Design review: a minibinder for glutathione S-transferase U28

A tryptophan on a helix marks this site on the C-terminal domain of Arabidopsis thaliana glutathione S-transferase U28, a surface of aromatic and aliphatic side chains mixed with charged ones. All structures and effects here are computed by comparing predicted complexes, and none is measured.

Target sequence: DPQSRATARFWADYADKTISFEGGRKIWGNKKGEEQEKGKKEFLESLKVLEAELGDKSYFGGETFGYVDITLVPFYSWFYALEKCGDFSVEAECPKIVAWGKRCVERNSVAATLPESEKVYQQVLKL

Starting 84-residue minibinder: MNARELFLFTKAARYFIAYEYGEISPEEAREMISRLKKKFGFVSYELDLSEDEDGKSMDVVFTDKNGKEYVLSFTPNGSSFEVR

Backbone model:
Amino acid sequence: DPQSRATARFWADYADKTISFEGGRKIWGNKKGEEQEKGKKEFLESLKVLEAELGDKSYFGGETFGYVDITLVPFYSWFYALEKCGDFSVEAECPKIVAWGKRCVERNSVAATLPESEKVYQQVLKL
Amino acid sequence: MNARELFLFTKAARYFIAYEYGEISPEEAREMISRLKKKFGFVSYELDLSEDEDGKSMDVVFTDKNGKEYVLSFTPNGSSFEVR
């Protein structure tokens, strides 16, 4: 329905602006220093907003894997690269998001279609 | 795949999963791929959405201004990316 679609669109836009490739570029595109630390802080702040929205739910859609989950889950593959480049732990900062990501990748279509985290990291290193 | 291509692939995978789970219609999937074409500056795209007993699939080819083709294929059992 239109209202559910508008809500999903809102969260998709939020993820595109904050957890996306461009959000991560502030981390993997900078050397250790003030700019990288700022990028890490901004990324983690945005991820904590999403973690608060997830709350105690299994998925952003509640008990079901829904559109918001689908929108966000492909960037779970990028977390490893961000952690290695920025020398931090997403699990330490946002444990519910990591648990959520692990739940999502147990789903066949998710596991079969997302790039492997190590492959993402290897390509980031070539930048 | 370079980082830009991984980003393209990651976003396309999102729309395939949405299509595969029935969260978006074929028309909505076409709209989303059209937006992706614009975001990445491609001049054209071809999209094939299909379904068989094993599930839905999505094949998309983006063409850039130099004629290079970025070929992405998604099925419930796997995916691929090729530049030709």
């Amino acid at each position: 329905d239109p209202q559910s679609r508008a809500t999903a669109r809102f969260w998709a836009d939020y993820a595109d602006k904050t957890i996306s490739f461009e959000g991560g570029r502030k981390i993997w595109g900078n050397k250790k220093g003030e700019e990288q630390e700022k990028g890490k802080k901004e990324f983690l702040e945005s991820l904590k907003v999403l973690e608060a929205e997830l709350g105690d739910k299994s998925y952003f859609g509640g008990e079901t894997f829904g559109y918001v989950d689908i929108t966000l889950v492909p960037f779970y593959s990028w977390f490893y690269a961000l952690e290695k480049c920025g020398d931090f732990s997403v699990e330490a900062e946002c444990p519910k998001i990591v648990a959520w990501g692990k739940r999502c990748v147990e789903r066949n279509s998710v596991a079969a279609t997302l790039p492997e985290s190590e492959k993402v990291y290897q390509q980031v290193l070539k930048l | 795949m370079n980082a830009r291509e991984l980003f393209l692939f990651t976003k396309a995978a999102r729309y395939f999963i949405a299509y595969e789970y029935g969260e978006i219609s074929p028309e909505e999937a076409r709209e989303m791929i059209s937006r992706l074409k614009k975001k990445f500056g491609f001049v054209s795209y071809e999209l094939d959405l299909s379904e068989d007993e094993d599930g839905k699939s999505m094949d998309v080819v983006f063409t850039d201004k130099n004629g290079k083709e970025y070929v992405l294929s998604f099925t419930p059992n796997g995916s691929s990316f090729e530049v030709r």

Each trial mutates the binder's parent sequence, meaning the best design up to that point.

Trial 1 makes p.Leu6Glu, and predicted binding is greatly reduced. Leu6, in the binder's first helix, lies against target Trp78, Pro115 and Gln123, whereas the mutant cannot be placed reliably. Putting a charge against nonpolar rings is a plausible cost for this starting interface.

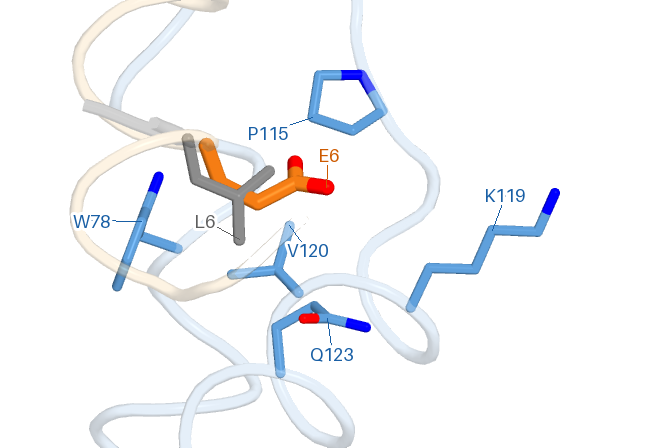
The p.Leu6Glu mutation, with the old side chain gray, the new one orange, and target residues including Trp78, Pro115 and Gln123 blue. In every panel, a dashed line is a polar contact in that particular model; the description keeps to bonds found in a majority of the models.

Trial 2 combines p.Asn2Thr, p.Ala3Leu, p.Gly78Glu and p.Ser79Ala, and predicted binding is improved. In the first helix, Ala3 reaches only target Leu127, while leucine also meets Trp28, Trp78 and Gln123. On the binder's fourth strand, Ala79 settles against target Thr113; binder positions 2 and 78 stay marginal. Extra nonpolar burial probably helps, although no mutation is isolated. All four are carried forward.

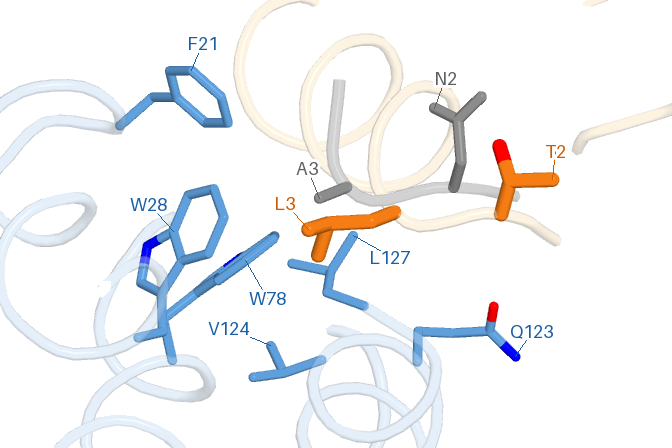
Mutations p.Ala3Leu and p.Asn2Thr with target Trp28, Trp78, Gln123 and Leu127.

In trial 3, p.Ile17Leu has a positive predicted effect. This first-helix residue keeps target Ile70 and Val110 and trades Phe65 for Ser109. The two side chains are the same size, so the gain likely comes from shape, or from leucine's greater ease in a helix. Leu17 joins the parent sequence.

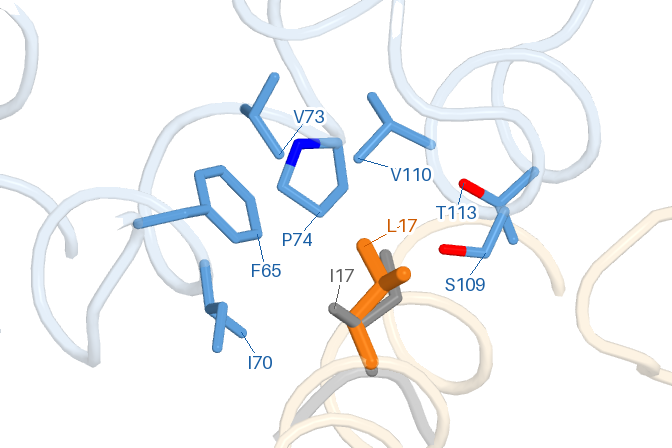
Mutation p.Ile17Leu with target Phe65, Ile70, Ser109 and Val110.

With p.Phe7Tyr and p.Lys11Leu, the trial 4 design is predicted to bind more tightly. Binder position 7 keeps target Phe21 and Trp78 and shifts from Trp28 to Phe75. One helical turn along, Lys11 only grazes target Asp16, while leucine rests on Phe75. Covering that ring from both positions may explain the shared gain, and both mutations are kept.

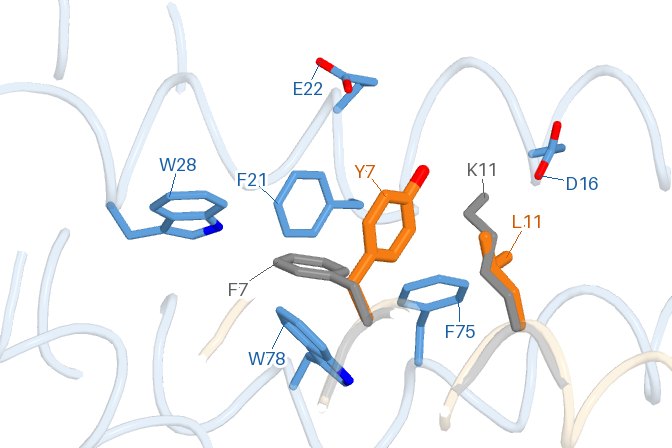
Mutations p.Phe7Tyr and p.Lys11Leu with target Asp16, Phe21, Phe75 and Trp78.

Trial 5 pairs p.Leu3Arg with p.Tyr7Phe, and predicted binding is reduced. Arginine loses the leucine's contacts with target Trp78 and Gln123, and phenylalanine retains only target Phe21. Poorer coverage of the aromatic patch is the likely cause, though either mutation could be responsible.

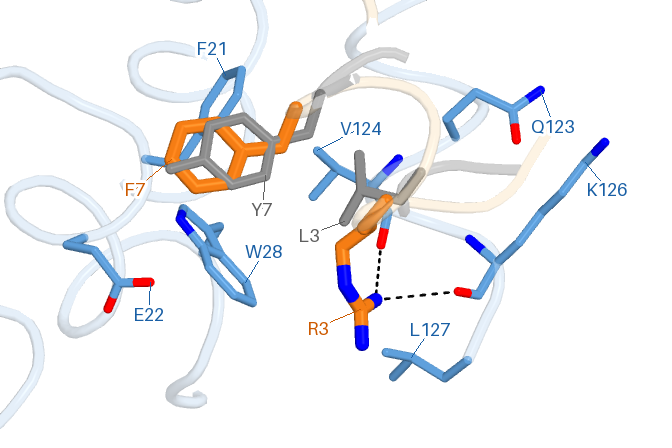
Mutations p.Leu3Arg and p.Tyr7Phe with target Phe21, Trp28, Val124 and Leu127.

Trial 6 applies p.Leu6Glu to the current parent sequence, and predicted binding is essentially unchanged. Glutamate stays against target Trp78 but gives up Lys119, Val120 and Gln123. The contrast with trial 1 suggests that the mutations adopted since then let the interface absorb this loss. The parent sequence keeps Leu6.

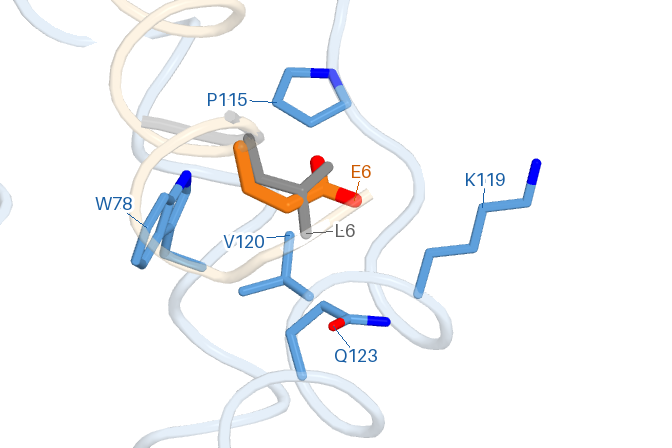
Mutation p.Leu6Glu with target Trp78, Lys119, Val120 and Gln123.

For p.Ser50Asp in trial 7, the predicted effect is about neutral. Neither side chain at this position on the binder's first strand makes lasting contact with the target, which probably explains the indifference. The mutation is not adopted.

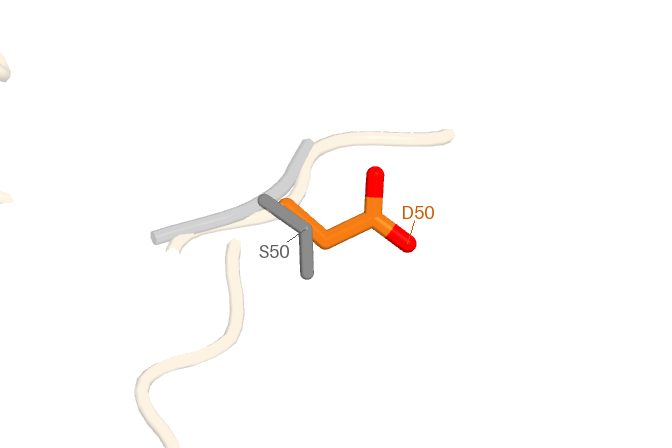
Mutation p.Ser50Asp, with no target residue near enough to draw.

Trial 8 brings together p.Arg14Tyr, p.Leu17Phe, p.Tyr21Phe and p.Glu23Ser, with a strongly negative predicted effect. In the parent sequence, Arg14 forms a salt bridge with target Asp16 and a hydrogen bond to the Thr71 backbone, while binder Tyr21 hydrogen-bonds to target Arg107 and Ser109. The mutations remove that charge and hydroxyl and add bulk at position 17. The mutant's placement is too uncertain to show which change matters.

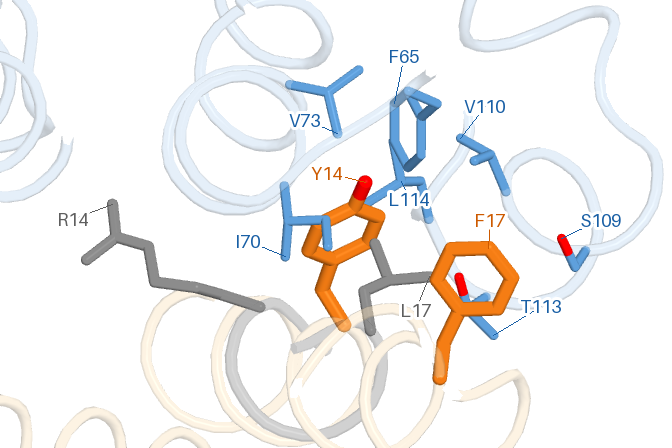
Mutations p.Arg14Tyr and p.Leu17Phe with target Ile70, Ser109 and Val110.

Carrying p.Arg14Ser and p.Tyr21Asp, the trial 9 design is predicted to bind far more weakly. Serine touches target Pro74 but loses the links to Asp16 and Thr71. Aspartate pairs with target Arg107 but lacks the ring that lay against Phe65 and Ile70. Binder Lys39 picks up target Asp16, yet the new salt bridges apparently cannot replace what the larger side chains supplied.

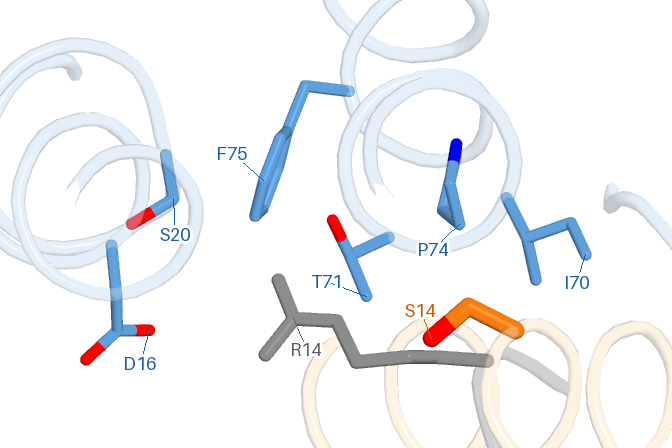
Mutation p.Arg14Ser with target Asp16, Thr71 and Pro74.

Trial 10, p.Phe74Ser, leaves predicted binding about the same. The phenylalanine on the binder's third strand leans on target Thr113, which serine hardly reaches. Binder Ala13 and Ala79 also meet that threonine, perhaps making the ring dispensable. The parent sequence stands.

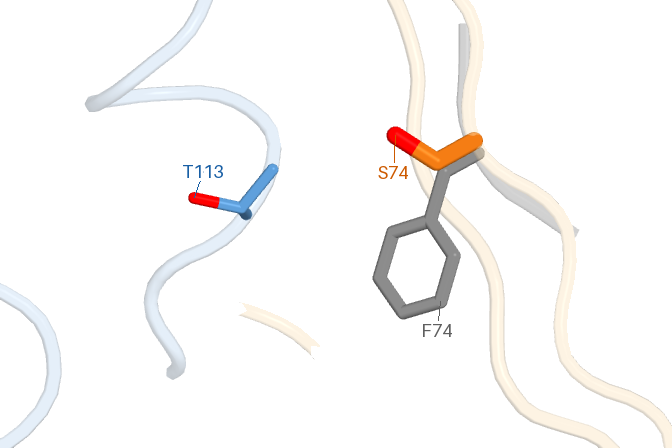
Mutation p.Phe74Ser with target Thr113.

Trial 11 makes p.Leu17Ser, and predicted binding is sharply reduced. Leucine fits against target Ile70, Ser109 and Val110, whereas serine only brushes Ile70 and Thr113. Binder Glu20 also loses its hydrogen bond to target Ser109. A small polar side chain seems to leave this largely hydrophobic spot unfilled.

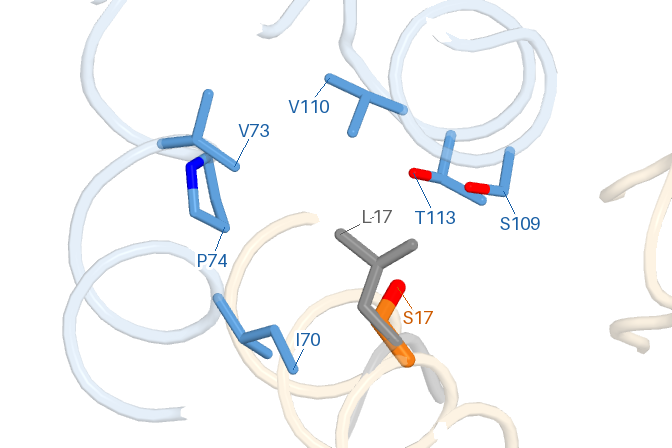
Mutation p.Leu17Ser with target Ile70, Ser109, Val110 and Thr113.

In trial 12, p.Leu6Gln, p.Leu11Glu, p.Tyr21His and p.Ile24Leu have a large negative predicted effect. Glutamate largely withdraws from target Phe75, a poor partner for a negative charge. Histidine keeps target Phe65 and Ile70 but loses the hydrogen bonds to Arg107 and Ser109. Binder Gln6 retains most of the leucine's contacts and position 24 is peripheral, so positions 11 and 21 are the likelier causes.

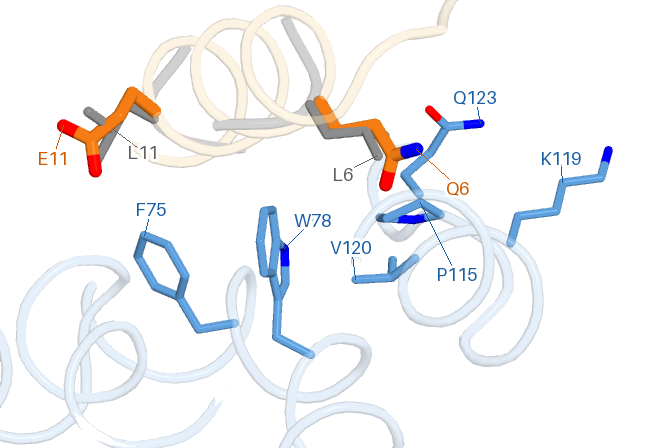
Mutations p.Leu6Gln and p.Leu11Glu with target Phe75, Trp78, Val120 and Gln123.

With p.Leu17Ile and p.Glu23Ile in trial 13, predicted binding is reduced. Binder position 17 trades target Ser109 for Phe65, and loop position 23 trades target Gly66 for Ile70. Binder Tyr21 meanwhile loses target Ile70 and its hydrogen bond to Ser109. This agrees with the preference for leucine in trial 3, though the loop mutation may contribute.

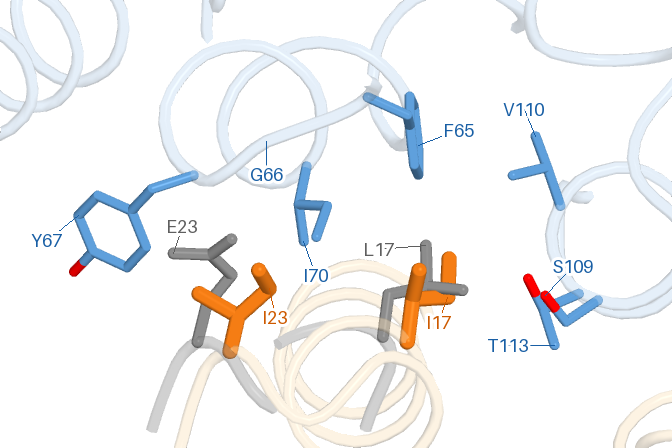
Mutations p.Leu17Ile and p.Glu23Ile with target Phe65, Tyr67, Ile70 and Val110.

Trial 14 introduces p.Leu6Phe and p.Glu23Gln, and predicted binding hardly moves. Phenylalanine adds target Pro115 to the leucine's contacts, while glutamine keeps Tyr67 and drops Gly66. Losses elsewhere, including binder Leu17 against target Ile70, may offset any gain. Neither mutation is kept.

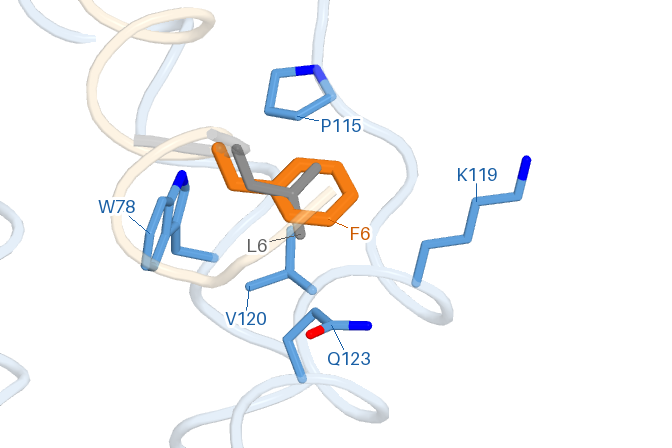
Mutation p.Leu6Phe with target Trp78, Pro115, Lys119, Val120 and Gln123.

The trial 15 design, with p.Leu3Phe, p.Arg14Lys, p.Tyr21Ser and p.Glu28Phe, is predicted to bind more weakly. Binder Phe3 adds target Phe21, lysine preserves the salt bridge to target Asp16, and Phe28 in the binder's second helix finds no stable partner. Serine forfeits nearly all the tyrosine's contacts, including the hydrogen bonds to target Arg107 and Ser109. That is the most plausible cause, but it is not isolated.

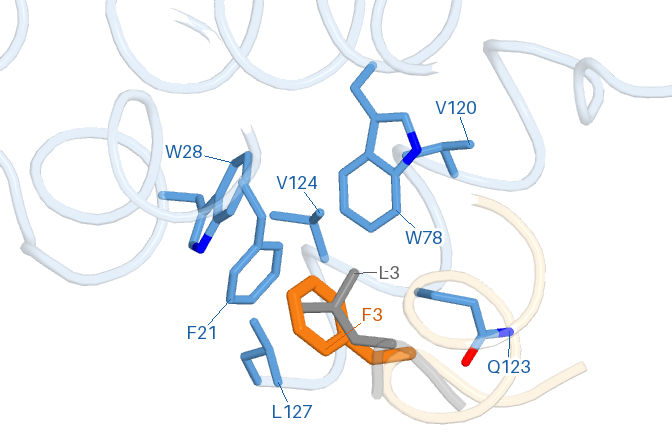
Mutation p.Leu3Phe with target Phe21, Trp28, Trp78 and Leu127.

Trial 16 makes p.Arg14Lys alone, and predicted binding is effectively unchanged. Lysine still pairs with target Asp16 and touches Thr71, losing the backbone hydrogen bond but adding Pro74. A long, positive side chain therefore appears sufficient, which points to the other mutations in trial 15. The parent sequence keeps arginine.

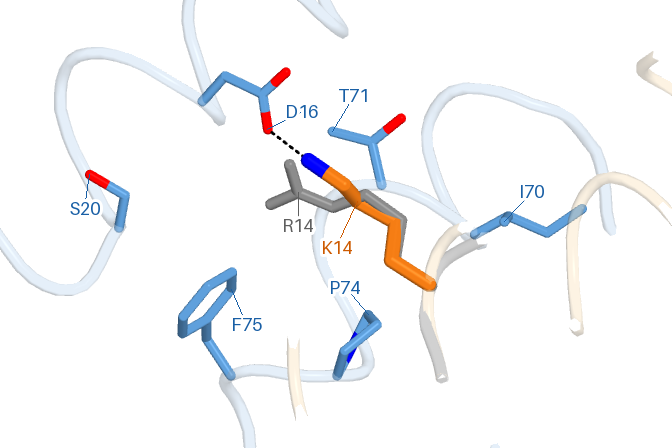
Mutation p.Arg14Lys with target Asp16, Thr71 and Pro74.

In trial 17, p.Glu23Tyr and p.Ile24Leu have a roughly neutral predicted effect. In this binder loop, tyrosine adds target Ile70 to Gly66 and Tyr67, while position 24 still only skims the target. Binder Glu20 loses its hydrogen bond to target Ser109, possibly cancelling the added contact. Neither mutation is adopted.

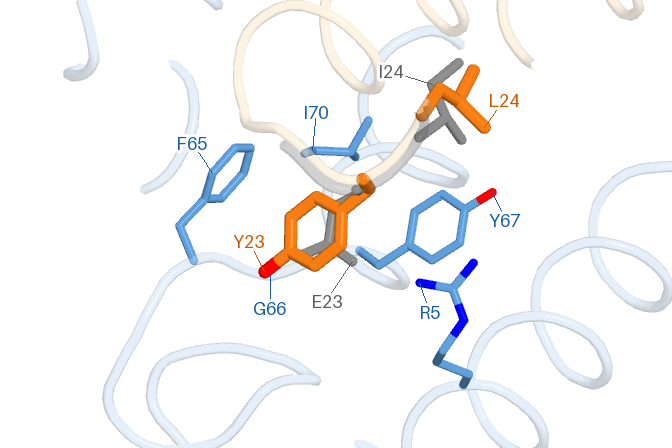
Mutations p.Glu23Tyr and p.Ile24Leu with target Gly66, Tyr67 and Ile70.

The best design overall comes from trial 4 and carries p.Asn2Thr, p.Ala3Leu, p.Phe7Tyr, p.Lys11Leu, p.Ile17Leu, p.Gly78Glu and p.Ser79Ala. It is predicted to bind far more tightly than the start, and its interface is modelled with confidence.

Final sequence: MTLRELYLFTLAARYFLAYEYGEISPEEAREMISRLKKKFGFVSYELDLSEDEDGKSMDVVFTDKNGKEYVLSFTPNEASFEVR

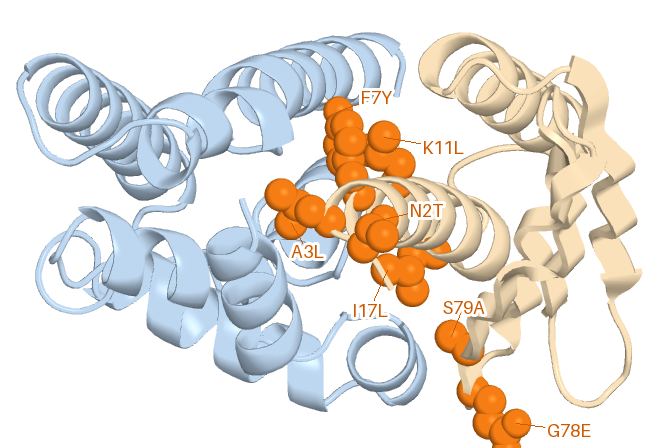
The whole final complex, with the target pale blue, the binder pale orange and side chains that differ from the start as orange spheres.

The predictions favor a binder whose first helix covers the target's aromatic patch of Phe21, Trp28, Phe75 and Trp78. Binder Leu3, Tyr7 and Leu11 do this, although each arrives with other mutations, and binder Thr10 hydrogen-bonds to target Trp78. Further along, they favor arginine or lysine at position 14 opposite target Asp16, and leucine at position 17 against target Ile70 and Val110, the preference best supported by single mutations. Tyrosine appears to suit position 21 by offering both a ring and hydrogen bonds, though it is only ever replaced alongside other residues.

Binder positions 50 and 74 tolerate the substitutions tried, as does position 6 once the surrounding interface is better developed. The predictions argue against serine at position 17 and, from combined mutations only, against charges at positions 3 and 11, loss of the positive charge at 14, and replacement of Tyr21.